# Reading a nanobody interface on a Sphingomonas protein

The surface this nanobody covers is one face of a helix, together with a neighbouring strand and short stretches of loop. The helix is acidic at one end and offers alanines, a phenylalanine and a histidine further along. It belongs to our target, a short-chain dehydrogenase-like domain-containing protein from Sphingomonas.

Target sequence: MVRLTLESDGDIVSLIRRAEAESIVVVVQASANALWTALARAAIPPLAIERAPDCRVNAVFAEEGAREDDVDAAAVFLDHARSTTGQIIDVRPPGLG

Starting nanobody: QVQLVESGGGLVQSGDSLRLSCTASGRTSSLLSMGWYRQAPGKRRELVADIFSSGSLVYADSVKGRFTISRDNTKDTVYLQMNSLKPEDTAVYYCNALSGSDKQVYWGKGTQVTVSS

Modelled complex:
């Protein structure tokens, strides 16, 4: 498994295409750039199709203030769910009850 | 929303066994996984065991062969059977669940396990 971190304004397509693994989980950091975030999200399913069947591609989108433990748990799930590709988990900050 | 309630923690001696349980309530029909993490003083919270909705299991290397995770699907309950406990297993054990309906991670409040030598 390879866990990749994508910072705001990063190139998600190049990041995923260059990785060599059987499972890729991309952690997309919070960004004030809503258009970039929407484009990064939209790229996940097509990139997963491109890399199938030999490589699974999934992503965690971390909202501002998301806990590192929660991001880690989501990434662990996506890596270990062997039938899962092209999936996105959004991790929000705690304290909303 | 999903609420998780752990039970079964306690103080035991090295070599003893404990069984933890965690019951989920609320919107539980679409849970993708349930599992156990632990946090020792001054350390980060770490995975212990996880069970996916598919039935697949994951264990941390440090507990493999000693701990067993299982699930009672009729009660939305997972169990962690902890055998051959060591002082190094001392931690707060947290149940977690990943909800498929809102794609959020939920945590229980934790249960203390203390293993004395």

Every structure here is computed, and every outcome reflects a prediction rather than a measured affinity. Residues are numbered sequentially along each chain, not by an antibody scheme. Each round edits the nanobody's parent sequence, meaning the best design so far.

## Round 1: V58M/Q104N

Compare V58M/Q104N with the parent sequence: which is predicted to bind more tightly? The parent, by a wide margin, so it stays.

In the parent, Val58 of CDR2 rests against the target's His80, while Gln104 of CDR3 hydrogen-bonds to the target backbone at Asp90 and Arg92. The variant cannot be placed reliably. Asparagine may be too short to reach that backbone, but the longer methionine could also be responsible.

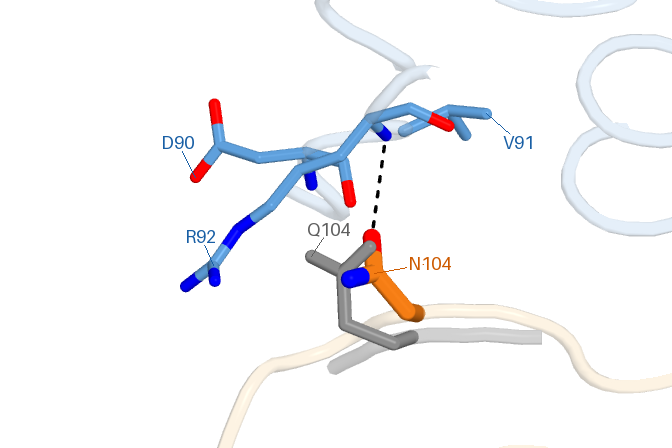
Q104N beside the target's Asp90, Val91 and Arg92, with the old side chain gray, the new one orange and target residues blue. Dashes in these pictures mark polar contacts in a single prediction; only those that persist from model to model count as bonds in the text.

## Round 2: M34I/K103F

Does predicted binding survive M34I/K103F intact? Yes, and it improves, so both edits enter the parent sequence.

Position 34 in CDR1 makes no lasting target contact as either residue. In CDR3, Lys103 grazes the target from Gln87 to Asp90, and Phe103 only brushes Ile89 and Asp90. The binder's Trp107 also gains contact with the target's Ala73. Phenylalanine may suit the nonpolar Ile89, but neither edit can take the credit alone.

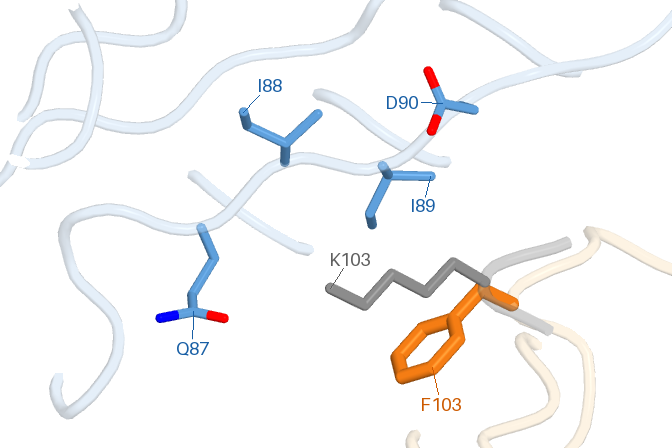
K103F beside the target's Gln87, Ile88, Ile89 and Asp90.

## Round 3: S54D

Can S54D out-bind the parent sequence in the model? Yes, it can, and Asp54 is carried forward.

Neither serine nor aspartate at this CDR2 position touches the target consistently, so the contacts do not explain the gain.

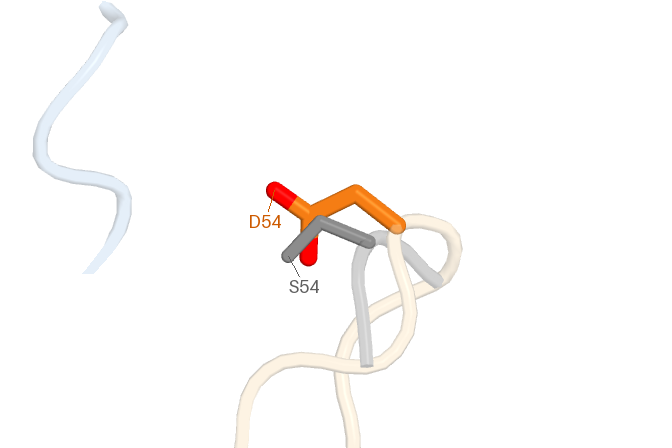
S54D, with no target residue close enough to be drawn.

## Round 4: F52W/V105M

Would F52W/V105M strengthen the predicted grip? No, it weakens it greatly, and the parent stands.

The parent's Phe52, in CDR2, lies against the target's Phe77, His80 and Ala81. Its Val105, in CDR3, meets the target helix at Asp70 and Ala73. With both enlarged, no dependable pose emerges. Crowding is plausible, though we cannot say at which site.

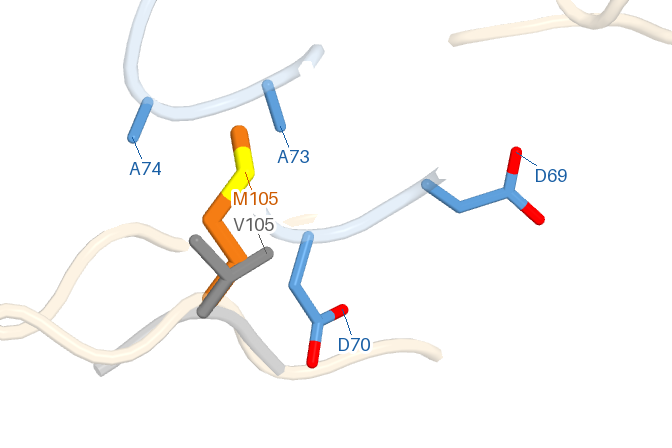
V105M, with the variant laid onto the earlier design's pose, near the target's Asp69, Asp70, Ala73 and Ala74.

## Round 5: F52L

Suppose we skip F52L: would we miss a better predicted binder? Yes, it is expected to bind better, and Leu52 joins the parent sequence.

Leucine keeps the contacts with the target's Phe77 and His80 and gives up Ala81. A smaller hydrophobic side chain may settle more comfortably against those two rings.

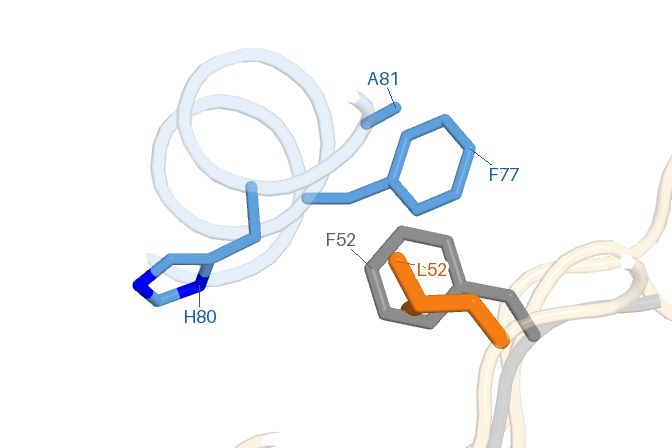
F52L beside the target's Phe77, His80 and Ala81.

## Round 6: L52I

Who can tell me whether L52I gains or loses predicted affinity? Neither, so we keep Leu52.

Isoleucine touches the target's Phe77 and His80, as leucine does, and also reaches Ala81. That contact therefore seems to matter little, and either aliphatic shape serves.

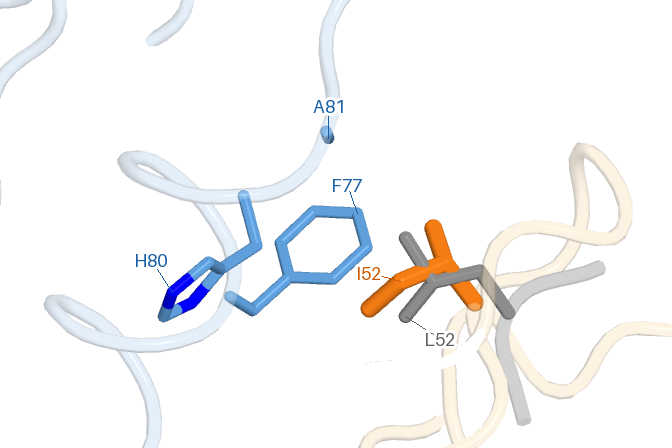
L52I beside the target's Phe77, His80 and Ala81.

## Round 7: N96S

Set N96S beside the parent sequence: which is modelled as the tighter binder? They look equivalent, and Asn96 stays.

This CDR3 asparagine only skims the target's Ala73, and the shorter serine has no persistent contact. So marginal a touch apparently contributes little.

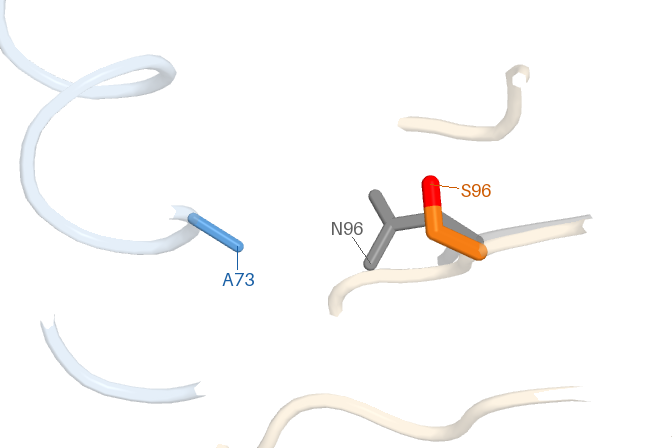
N96S near the target's Ala73.

## Round 8: F103M/V105R

Does modelled binding come through F103M/V105R intact? No, it weakens sharply, and neither edit is kept.

The parent's Phe103 lightly touches the target's Ile89 and Asp90, and Val105 sits against Asp70 and Ala73. The variant has no trustworthy pose. Arginine might seem a natural partner for the target's Asp70, yet it may be too long for a spot so close to the helix. The edit at 103 leaves that explanation uncertain.

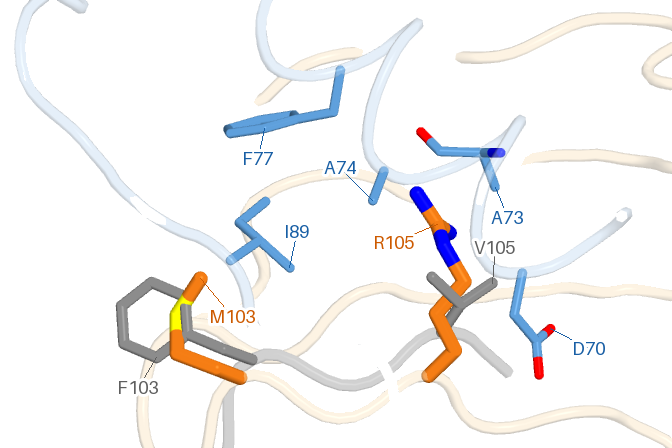
V105R and F103M among the target's Asp70, Ala73, Ala74, Phe77 and Ile89.

## Round 9: L98Y

Is L98Y predicted to out-bind the parent sequence? No, it falls far short, and Leu98 remains.

This CDR3 leucine leans on the target's Phe77. Tyrosine keeps that contact and adds Ile89, but the binder's Leu52 trades the target's Phe77 for Ala81, and Gln104 loses its hydrogen bond to the target's Asp90 backbone. The rigid ring may be forcing its neighbours out of position.

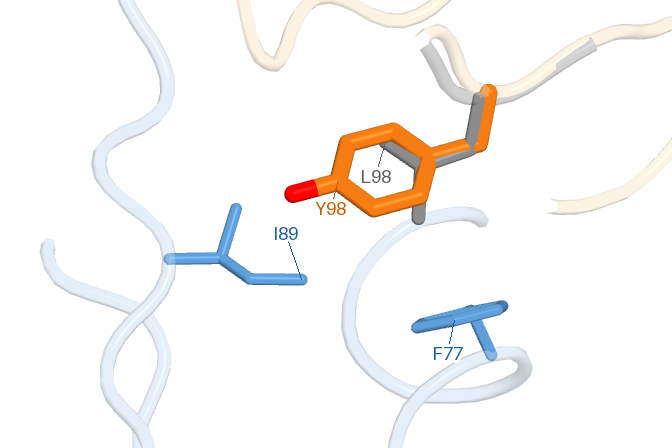
L98Y beside the target's Phe77 and Ile89.

## Round 10: L98M

Would L98M tighten the computed grip? No, it stays roughly where it was, and the parent is unchanged.

Methionine extends leucine's contact with the target's Phe77 to Ala74 and Ile89, and the binder's Val105 also reaches Ala74. Leu52 makes the same trade as with tyrosine, so that shift alone cannot explain the previous loss. Here the Gln104 hydrogen bond survives, perhaps because methionine can bend to fit.

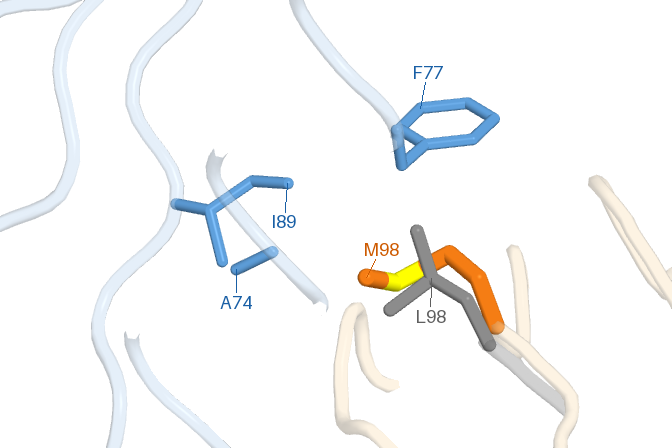
L98M beside the target's Ala74, Phe77 and Ile89.

## Round 11: Q104L/V105T

If we dropped Q104L/V105T, would we overlook a better binder? No, predicted binding declines steeply, so the parent holds.

Leu104 cannot make glutamine's hydrogen bond to the target's Asp90 backbone, and it moves from Arg92 to Asp70 and Pro94. Thr105 leaves the target's Ala73, touching Asp69 and forming backbone hydrogen bonds with Arg67 and Asp70. The whole pose shifts, and the binder's Ser33, Tyr37 and Arg45 lose their packing against the helix. The new contacts apparently cannot compensate, though we cannot separate the two edits.

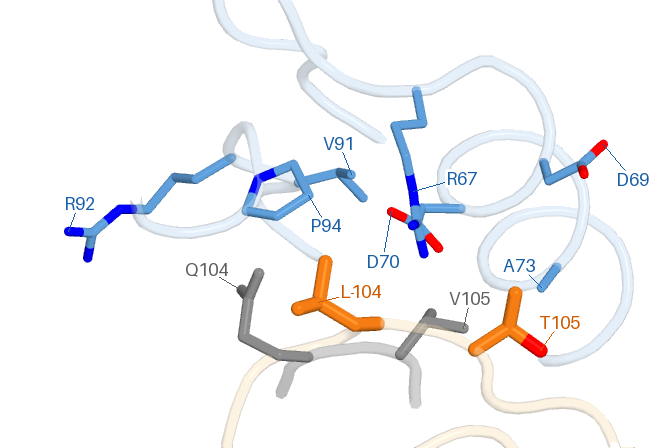
V105T and Q104L among the target's Arg67, Asp69, Asp70, Ala73, Arg92 and Pro94.

## Round 12: S33Y

Does S33Y gain or lose affinity in the prediction? Neither gain nor loss, so Ser33 stays.

Both serine and tyrosine at this CDR1 position contact the target's Phe77. There seems to be room for a ring, but no reward for supplying one.

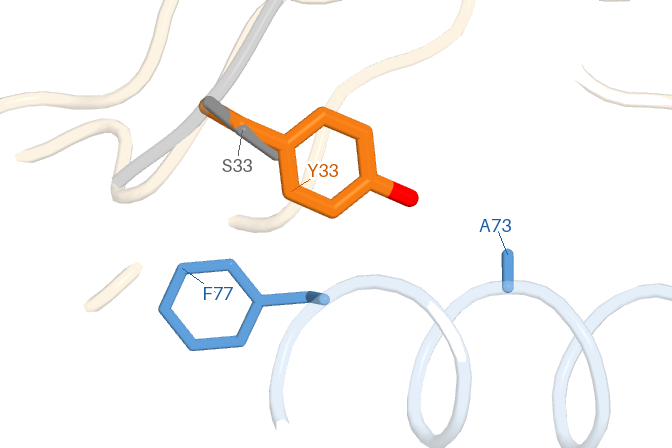
S33Y near the target's Ala73 and Phe77.

## Round 13: Q104F

Between Q104F and the parent sequence, which should bind more tightly? The prediction favors the parent, which we retain.

Phenylalanine still lies against the target's Arg92 but has no amide to hydrogen-bond with the Asp90 backbone. The binder's Asp102 gains a backbone hydrogen bond with Arg92, apparently too little to make up for it. This single edit suggests that glutamine's polar tip matters.

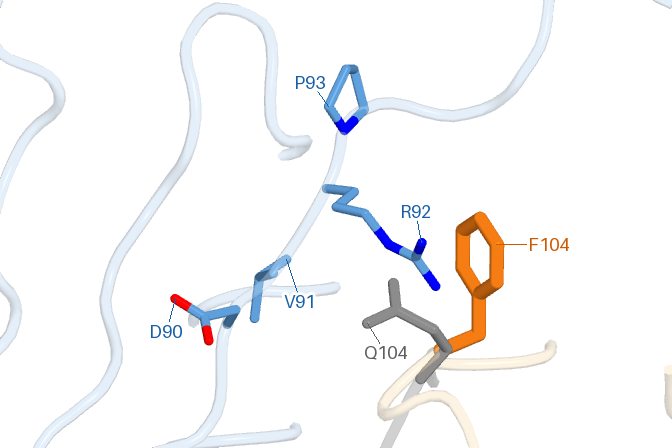
Q104F beside the target's Asp90, Val91, Arg92 and Pro93.

## Round 14: S33I

Does predicted binding survive S33I intact? No, it weakens, and the edit is set aside.

Isoleucine touches the target's Phe77 as serine does, while the binder's Leu52 slips from Phe77 to Ala81. That slip is harmless with L98M, so the contacts do not settle the cause. Since the larger tyrosine is tolerated here, branching near the backbone is a likelier problem than size.

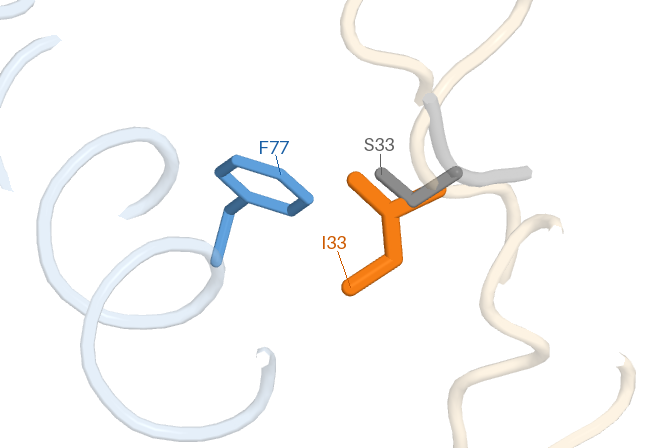
S33I beside the target's Phe77.

## Round 15: Q104Y

Can Q104Y beat the parent sequence on computed binding? No, it falls short, and Gln104 stays.

Tyrosine keeps the contact with the target's Arg92, but its hydroxyl does not restore the bond to the Asp90 backbone. The binder's Val105 also loses the target's Ala73, while Leu52 gains Ala81. A polar group probably helps here only if it lands where glutamine's amide does.

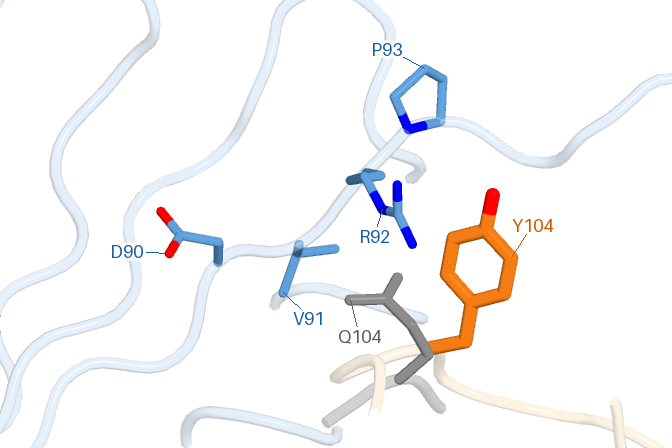
Q104Y beside the target's Asp90, Val91, Arg92 and Pro93.

## Round 16: L98V

Would L98V strengthen the modelled hold on the target? No, it weakens it, so we keep Leu98.

Valine still reaches the target's Phe77, and the binder's Val105 picks up Ala74, so no lost contact accounts for the decline. The shorter side chain may fill the space less well than leucine or methionine.

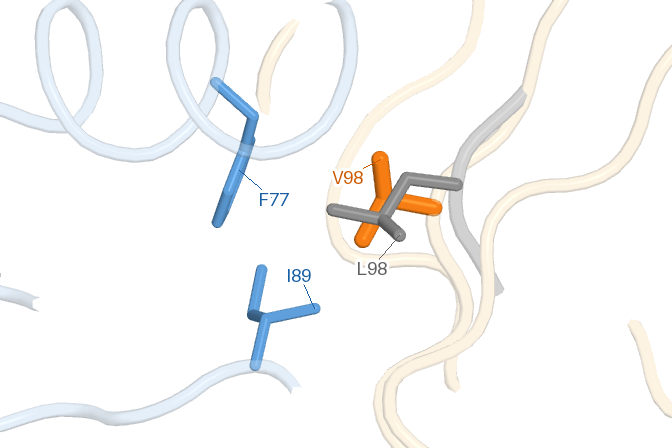
L98V near the target's Phe77 and Ile89.

## Round 17: L52E

Would passing over L52E cost us a better binder? No, predicted binding declines, and Leu52 is retained.

Glutamate stays against the target's His80 and hydrogen-bonds to the Ala81 backbone, but gives up leucine's contact with Phe77. A carboxylate is costly to strip of water, and probably suits this aromatic patch less well than the phenylalanine, leucine or isoleucine seen earlier.

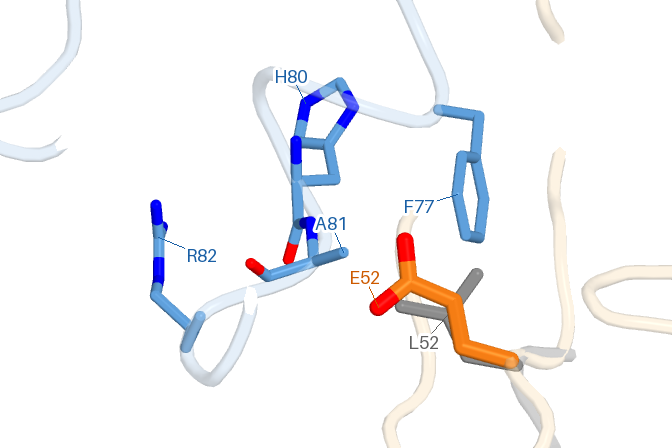
L52E beside the target's Phe77, His80, Ala81 and Arg82.

## Round 18: V105I

Does predicted affinity rise or fall with V105I? It holds about level, and Val105 stays.

Isoleucine meets the target's Asp70 and Ala73 just as valine does. It keeps the branched, nonpolar shape, and the extra carbon appears to be accommodated without benefit.

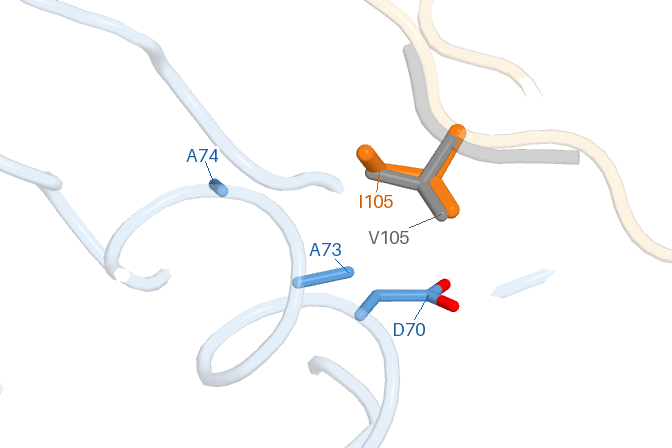
V105I beside the target's Asp70, Ala73 and Ala74.

## What this target wants from a binder

The best design carries M34I/F52L/S54D/K103F. It is predicted to bind far better than the starting nanobody, with a confidently modelled interface.

Final sequence: QVQLVESGGGLVQSGDSLRLSCTASGRTSSLLSIGWYRQAPGKRRELVADILSDGSLVYADSVKGRFTISRDNTKDTVYLQMNSLKPEDTAVYYCNALSGSDFQVYWGKGTQVTVSS

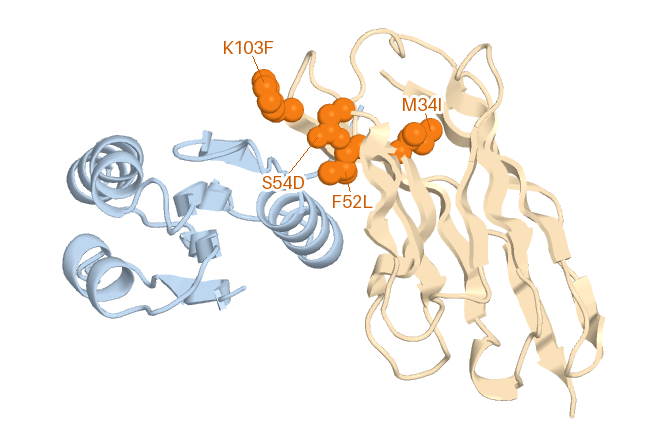
The whole final complex, with the target pale blue, the binder pale orange and side chains that differ from the start as orange spheres.

The predictions favor close, mostly nonpolar packing around the target's Phe77 and His80. The binder's Leu32, Ser33, Leu52 and Leu98 surround Phe77, while Leu52 and Val58 cover His80. Leucine or isoleucine suits position 52, leucine or methionine suits 98, and serine or tyrosine suits 33.

Toward the acidic end of the helix, the predictions favor valine or isoleucine at binder position 105. The framework contributes too, although these residues are never varied: Tyr37 and Trp107 touch the target's Ala73, Trp107 hydrogen-bonds to Asp70, and Arg45 forms a salt bridge with Asp69 despite the nearby like charge of the target's Arg67. At the strand, the binder's Gln104 is preferred, probably for its hydrogen bond to the target's Asp90 backbone. Asp54 and the Ile34/Phe103 pair are favored for reasons the contacts leave unclear.

The predictions argue against glutamate at binder position 52, tyrosine or valine at 98, isoleucine at 33, and phenylalanine or tyrosine at 104. Every paired edit involving 104 or 105 fares much worse, though the blame cannot be assigned to one residue. On this surface, the models favor side chains that fit while preserving the existing pose, and extra contacts alone bring no reliable gain.